A valine sits at the heart of this binding site, its small hydrophobic side chain keeping company with several arginines. It belongs to a thioesterase domain-containing protein from core chlorophytes, and the binder is an antibody Fv.

Target: MASLFPAIIGSRFPGTVYASQTLRFRAPALVGQAVTATVTVQRVSGRRVTFATSVVAAGSGQVLVDGEALALLPRE

Starting design: VH: QVQLVQSGAEVKKPGASVKVSCKASGYTSELYPFGWFRQAPGQGLEWIGDIIPKYDAINYNEIFKGKATMTADTSTNTAYMELSSLRSEDTAVYYCSRTHNEVGYLYWGQGTLVTVSS VL: DIQMTQRPDSLSASVGDRVTMSCKSSQSLYHIYTRENELTWYQQKPGQPPKLLIYWGSTRYSGVPDRFSGSGSGTDFTFTISSLQPEDIATYYCQNNVQFPLTFGQGTKVEIK

The predicted pose of the binder on its target:
């Protein structure tokens, strides 16, 4: 599930470097459970972008995993 | 050419509120924050916080929580900062600024003097 | 919070003099992922907004005259004007850009004798 975040970040912000990720497991995921992964910009300082990251159960909206990702924008 | 134009000077009484605007032109990156800064007469600079309008991502310096409220309008490329419950020590010039990638707060508005007096 | 301390609070010098001021932080400004010292120097002339001169401790922004330079790392930083000009009358601020809250030194006021 957490491997979705680098893919989303890389797709939306081409050329970024995925630097770190924190994870908090809120609830168990069931085998075959549909989920939605979300990445939201929270802070920007220079090249550093911090994202709020979460995985929720598709039907219920229950948070399964949340955390923060740090990525680096390409140098200009 | 990036320009930030702030609303004009304000004179307020204690207990009132004021809303300062900052309109940006020539700036297109969705990731560049608007920052707000305070400078009291004869004093240094203080960071109030920042806002990234597209994501409604807002970060406050703890000392300004409850005092300042930042908002933005992406359609007009305008940031706002409202100061509530004004006191005489809130008298200052308030600057908006906007970042540029690795450089930081490169673009600055002209400043808005807010004077709080009885 | 990272405290930023500048010295001296003010100085007077003659045109052509070399001027040096320091900025010390209570915590390292080095960021392990960017590998840069996230320290910014601003010039503020009377009645004007701040103007960014130097970022990453030592990198001059485009168009900033060569007489302005920054050096140092970690917690100890120096700003230098190699040959003071009349238009350099200003207060100079250092700023922590490594973590929130962003914080400034109290400033060093530079005057001409």
């Amino acid at each position: 599930m957490a491997s979705l975040f680098p893919a989303i970040i890389g797709s939306r912000f081409p050329g970024t470097v995925y630097a770190s990720q924190t994870l908090r497991f809120r609830a168990p995921a069931l085998v075959g459970q549909a989920v939605t992964a979300t990445v939201t910009v929270q802070r920007v300082s220079g090249r550093r972008v911090t994202f709020a990251t979460s995985v929720v159960a598709a039907g219920s909206g229950q948070v399964l995993v949340d955390g923060e990702a740090l990525a680096l924008l390409p140098r200009e | 050419q990036v320009q930030l134009v702030q609303s004009g000077a304000e004179v307020k009484k204690p207990g009132a509120s004021v809303k300062v605007s900052c309109k940006a032109s020539g700036y297109t990156s969705e990731l560049y924050p608007f920052g707000w800064f305070r400078q009291a007469p004869g004093q240094g600079l203080e960071w109030i916080g920042d806002i990234i309008p597209k994501y409604d991502a807002i970060n406050y310096n703890e000392i300004f929580k409850g005092k300042a409220t930042m908002t933005a309008d992406t359609s007009t490329n305008t940031a706002y900062m409202e100061l509530s419950s004004l006191r005489s020590e809130d008298t200052a010039v308030y600057y908006c600024s906007r970042t540029h990638n690795e450089v930081g707060y490169l673009y600055w508005g002209q400043g808005t003097l807010v004077t709080v007096s009885s | 919070d990272i405290q930023m301390t500048q010295r001296p609070d003010s100085l007077s010098a003659s045109v052509g003099d070399r001027v040096t001021m320091s900025c010390k932080s209570s915590q390292s400004l080095y960021h392990i992922y960017t590998r840069e010292n996230e320290l910014t120097w601003y010039q503020q002339k009377p009645g004007q907004p701040p103007k960014l001169l130097i970022y990453w401790g030592s990198t001059r922004y485009s168009g900033v005259p060569d007489r302005f330079s920054g050096s140092g790392s970690g917690t100890d930083f120096t700003f230098t004007i190699s040959s003071l000009q009349p238009e350099d009358i200003a207060t100079y601020y250092c700023q922590n850009n490594v973590q929130f809250p962003l914080t400034f030194g109290q400033g060093t006021k530079v005057e001409i004798k």

Every structure and binding outcome here is computed, not measured. Antibody residues are marked VH or VL, and unmarked residues are the target's. Numbering runs sequentially along each chain. Each mutant is built on and compared with the working design, the best so far.

## Mutant 1: VH 30 and 102, VL 33

Could you tell me whether VH E30Q, VH E102K and VL Y33L improve affinity?

Prediction: No, affinity drops. In CDR-L1, leucine keeps the tyrosine's contacts with Ala19 and Leu70 but loses Ser20 and Leu72. VH Gln30 gives up a faint touch on Phe13, while VH Lys102 stays against Arg47 and removes a negative charge near Glu76. Any of the mutations could be responsible.

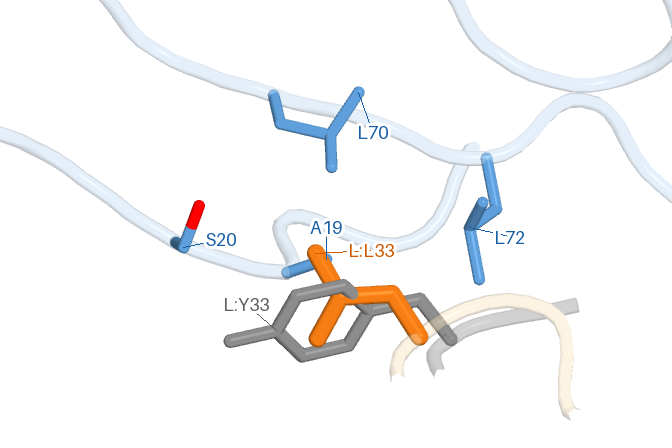
VL Y33L beside Ala19, Ser20, Leu70 and Leu72, with the old side chain gray, the new one orange and target residues blue. Dashes in these pictures mark polar contacts in a single prediction; a bond that most other predictions lack is treated as absent in the text.

## Mutant 2: VH 50, 55 and 101

True or false: VH D50N, Y55F and N101F weaken binding?

Prediction: True, it becomes far weaker. Originally, VH Asp50 grazes Val44, VH Tyr55 rests on Val41 and VH Asn101 hydrogen-bonds to Glu76. Phenylalanine's side chain cannot make that bond, but the mutant has no reliable pose, so the cause stays open.

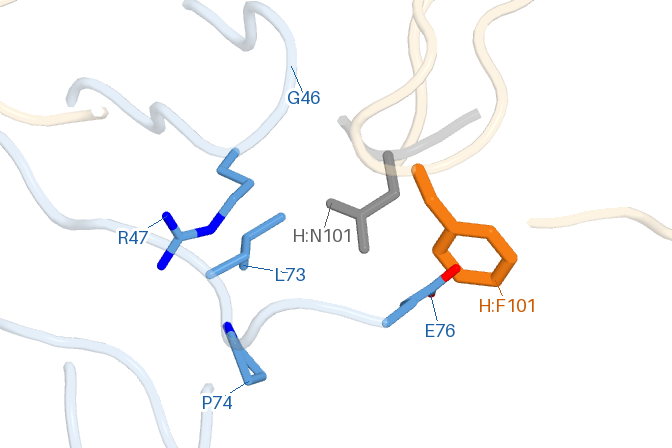
VH N101F overlaid on the earlier pose, near Arg47, Leu73 and Glu76.

## Mutant 3: VH 31, 33 and 59

In which direction do VH L31G, P33T and N59K push binding?

Prediction: Sharply downward. VH Leu31 normally covers Phe13, Val41, Val44 and Leu73, VH Pro33 meets Val44, and VH Asn59 hydrogen-bonds to the Gln42 backbone. Glycine plausibly leaves that hydrophobic patch uncovered, though this mutant cannot be placed with confidence.

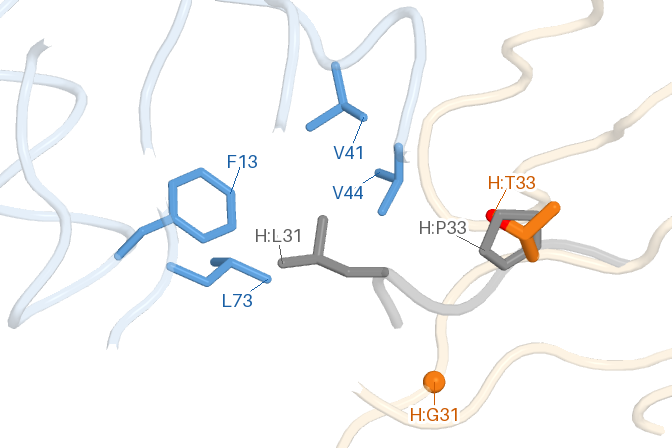
VH L31G and P33T overlaid on the earlier pose, with Phe13, Val41, Val44 and Leu73.

## Mutant 4: VL 100

Does VL F100D enhance binding?

Prediction: No, binding is essentially unaltered. Aspartate lies against Arg43 as phenylalanine does and adds a salt bridge, while VH His100 loses its hydrogen bond to Glu76. The new charge pair may only repay the cost of shedding water.

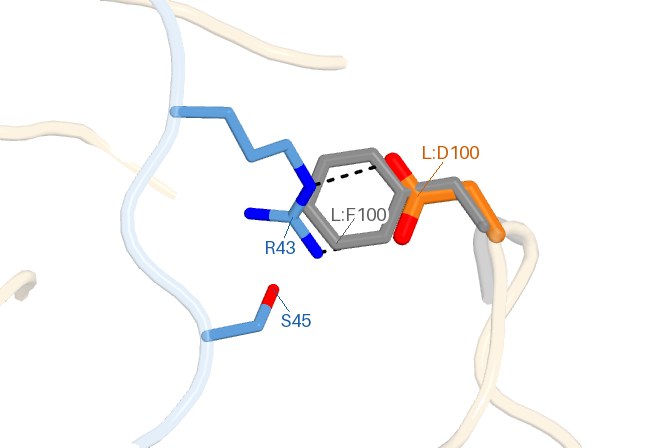
VL F100D beside Arg43 and Ser45.

## Mutant 5: VH 101

Is VH N101I a better binder, a worse binder or equivalent?

Prediction: Equivalent. Isoleucine trades the hydrogen bond to Glu76 for packing against Arg47 and Leu73, and neighboring VH Glu102 gains a salt bridge to Arg75. The gains and losses appear to cancel.

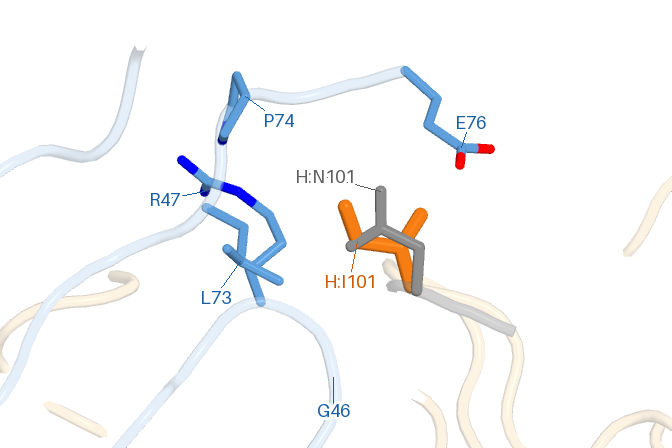
VH N101I among Arg47, Leu73 and Glu76.

## Mutant 6: VH 32, 55 and 57

Do VH Y32Q, Y55W and A57I improve binding, or are they a liability?

Prediction: A serious liability. In the working design, VH Tyr32 has no lasting contact, VH Tyr55 touches Val41 and VH Ala57 touches Gln42. Extra bulk in CDR-H2 might crowd that target strand, but no dependable pose confirms it.

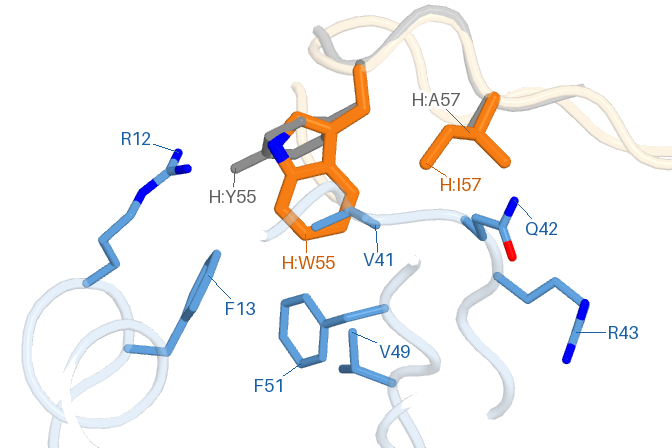
VH Y55W and A57I overlaid on the earlier pose, near Phe13, Val41 and Gln42.

## Mutant 7: VH 102, VL 33 and 59

Could you tell me whether VH E102P, VL Y33H and VL T59R raise affinity?

Prediction: Yes, affinity improves, and this becomes the working design. Proline keeps the Arg47 contact while removing a negative charge beside Glu76, and may stiffen CDR-H3. VH Asn101 now reaches Arg47, Leu73 and the Pro74 backbone, although VH His100 loses its bond to Glu76.

VL Arg59 finds no steady partner. VL His33 keeps only Ala19 and Leu70, like the leucine in mutant 1, which also removes the VH 102 acid. That hints at a role for loop shape, without isolating it.

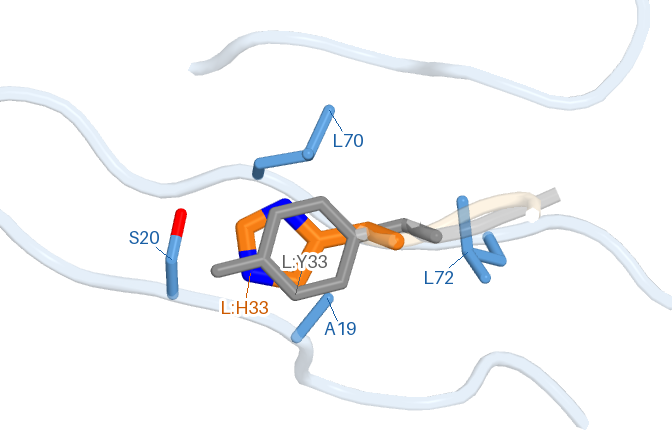
VL Y33H beside Ala19, Ser20, Leu70 and Leu72.

## Mutant 8: VH 27 and 52, VL 100

True or false: VH Y27R, VH I52L and VL F100V make a weaker binder?

Prediction: True, much weaker. Beforehand, VH Tyr27 brushes Glu76, VH Ile52 sits on Arg43 and Val44, and VL Phe100 leans on Arg43. Reshaping the packing around Arg43 may be costly, but the mutant's placement is too uncertain to tell.

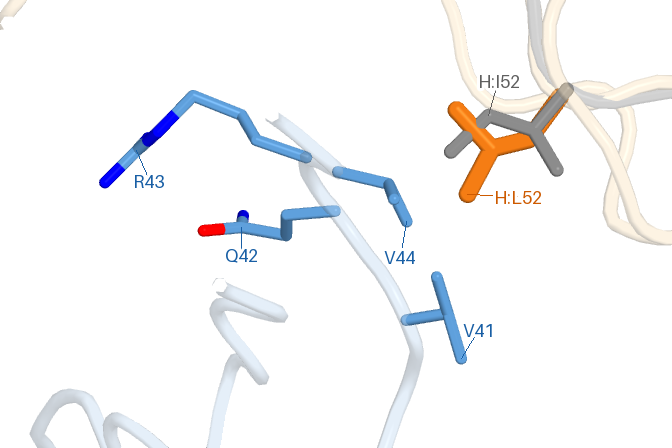
VH I52L overlaid on the earlier pose, along Val41, Gln42, Arg43 and Val44.

## Mutant 9: VH 31 and 57, VL 98

Which way do VH L31V, VH A57K and VL V98G push binding?

Prediction: Downward. Where leucine nestles against Phe13, Val41 and Leu73, the shorter VH Val31 merely skims Phe13 and Val44. VH Lys57 adds a hydrogen bond to Gln42 and VL Gly98 retains the backbone bond to Arg48, so lost hydrophobic packing is the likeliest explanation.

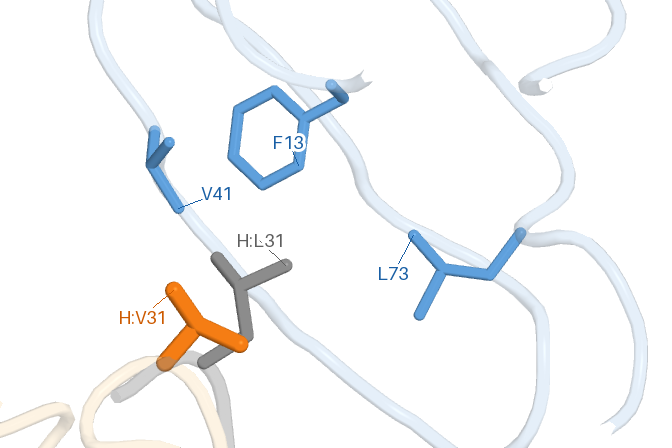
VH L31V facing Phe13, Val41 and Leu73.

## Mutant 10: VL 97

Does VL N97Y enhance binding?

Prediction: Yes, it does, and it joins the working design. The backbone bond to Arg48 survives, while tyrosine also lies against Ser45 and hydrogen-bonds to the Gly46 backbone. These small target residues probably leave room for a ring with a polar tip. Elsewhere, VH Leu31 regains Val44 and VH Asn101 leaves Leu73.

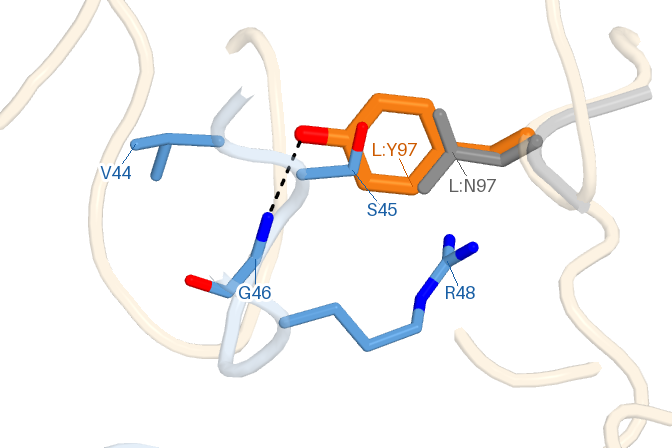
VL N97Y beside Val44, Ser45, Gly46 and Arg48.

## Mutant 11: VH 101, VL 36 and 98

Do VH N101L, VL E36D and VL V98F give a better, worse or equivalent binder?

Prediction: Equivalent, so the working design stands. Leucine swaps contacts with Arg47, Pro74 and Glu76 for hydrophobic Val44 and Leu73. VL Asp36 forms a salt bridge to Arg75 that glutamate lacks, and VL Phe98 simply keeps the backbone bond to Arg48. Losses, including VH Tyr32's hydrogen bond to Glu76, may offset the gains.

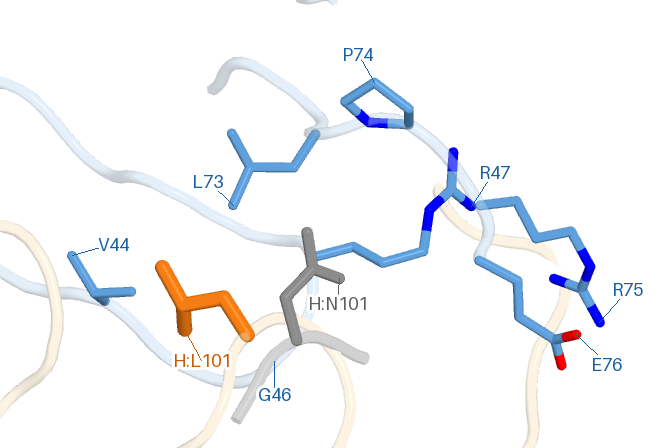
VH N101L among Val44, Arg47, Leu73 and Glu76.

## Mutant 12: VL 31, 59 and 98

Do VL H31Y, R59E and V98E help binding, or are they a liability?

Prediction: A liability. VL Tyr31 adds Leu70 to its Arg48 contact, VL Glu59 removes a positive charge near Arg75, and VL Glu98 forms a salt bridge with Arg48. None of that explains the drop. The cost may lie elsewhere, as VH Leu31 loses Val41, VH Asn59 loses Arg43 and VL Thr34 loses Arg48.

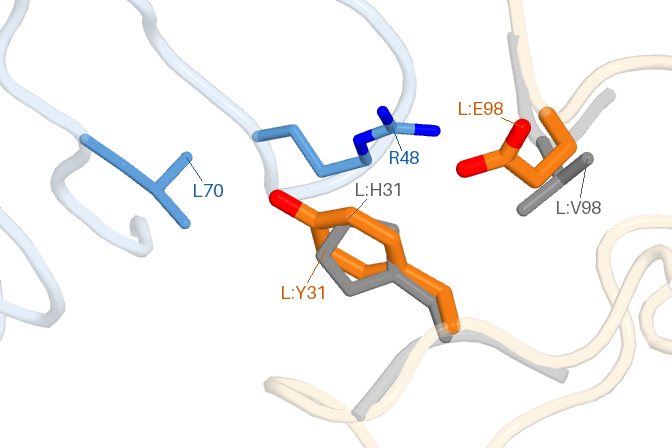
VL H31Y and V98E near Arg48 and Leu70.

## Mutant 13: VH 32 and 101, VL 36

Could you tell me whether VH Y32S, VH N101L and VL E36D improve affinity?

Prediction: Yes, affinity improves, and all three are carried forward. As in mutant 11, VH Leu101 settles on Val44 and Leu73, and VL Asp36 pairs with Arg75. Serine gives up the tyrosine's bond to Glu76, while VH Leu31 exchanges Leu73 for Val49 and VL Trp56 gains Arg47.

This mutant differs from mutant 11 only in having VH Ser32 and keeping VL Val98. Serine may give the loops room to settle, but either difference could matter.

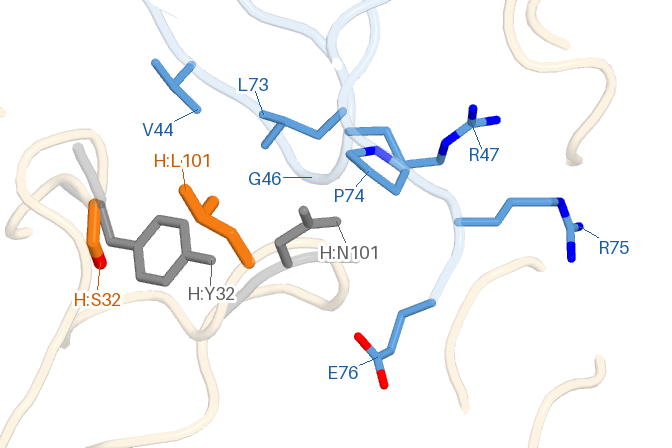
VH N101L and Y32S near Val44, Leu73 and Glu76.

## Mutant 14: VH 33 and 50, VL 59

True or false: VH P33T, VH D50V and VL R59G weaken binding?

Prediction: True, it weakens. Threonine only grazes Val44 where proline sits snugly, VH Val50 loses the aspartate's light touch on it, and VH Leu101 slips off it too. Loosening this cluster probably outweighs removing VL Arg59's charge from beside Arg75.

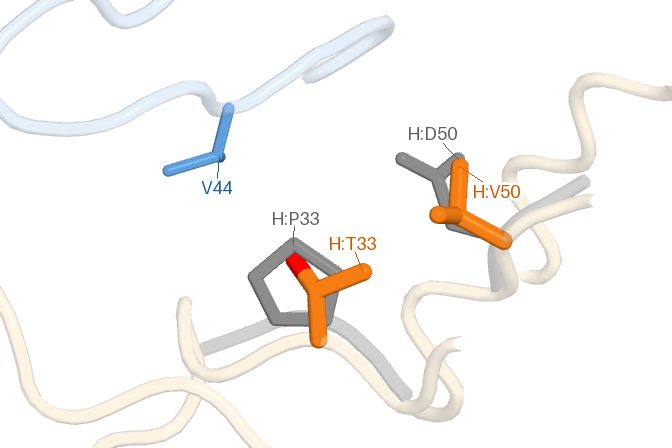
VH P33T and D50V around Val44.

## Mutant 15: VH 55

In which direction does VH Y55W push binding?

Prediction: Nowhere much, so tyrosine stays. Tryptophan keeps Phe13 and Val41 and adds Thr40, suggesting that tyrosine already covers the useful surface. Its tolerance here also hints that it is not the sole cause of mutant 6's fall.

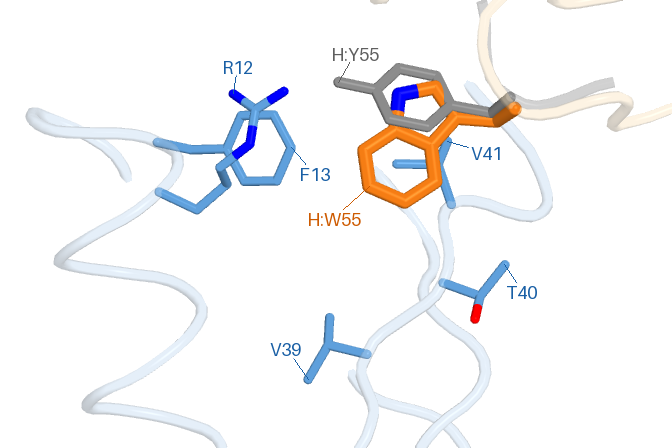
VH Y55W beside Phe13, Thr40 and Val41.

## What this target wants

The best design is mutant 13, predicted to bind far better than the start. It carries VH Y32S, N101L and E102P with VL Y33H, E36D, T59R and N97Y.

Final design: VH: QVQLVQSGAEVKKPGASVKVSCKASGYTSELSPFGWFRQAPGQGLEWIGDIIPKYDAINYNEIFKGKATMTADTSTNTAYMELSSLRSEDTAVYYCSRTHLPVGYLYWGQGTLVTVSS VL: DIQMTQRPDSLSASVGDRVTMSCKSSQSLYHIHTRDNELTWYQQKPGQPPKLLIYWGSRRYSGVPDRFSGSGSGTDFTFTISSLQPEDIATYYCQNYVQFPLTFGQGTKVEIK

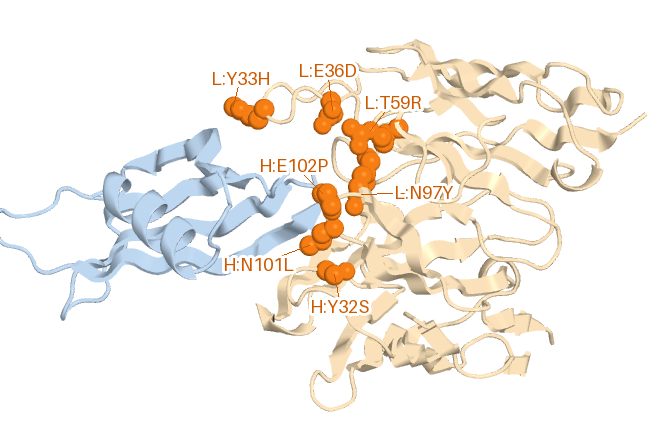
The final complex, with the target pale blue, the binder pale orange and side chains that differ from the start as orange spheres.

The predictions favor close hydrophobic packing around Val44, supplied by VH Leu31, Pro33, Ile52 and Leu101, with an aromatic ring at VH 55 over Phe13 and Val41. They favor tyrosine at VL 97 against Ser45 and Gly46, the only gain traced to a single mutation. VH Pro102 on Arg47, VL Asp36 opposite Arg75 and a small residue at VH 32 are favored as parts of combinations. Arg48 is held by the backbone of VL 97 and 98 and a salt bridge from VL Glu38.

The predictions disfavor combinations that shrink VH Leu31 or disturb the packing on Arg43 and Val44. And although the arginines invite acidic partners, a new salt bridge does not by itself promise stronger predicted binding.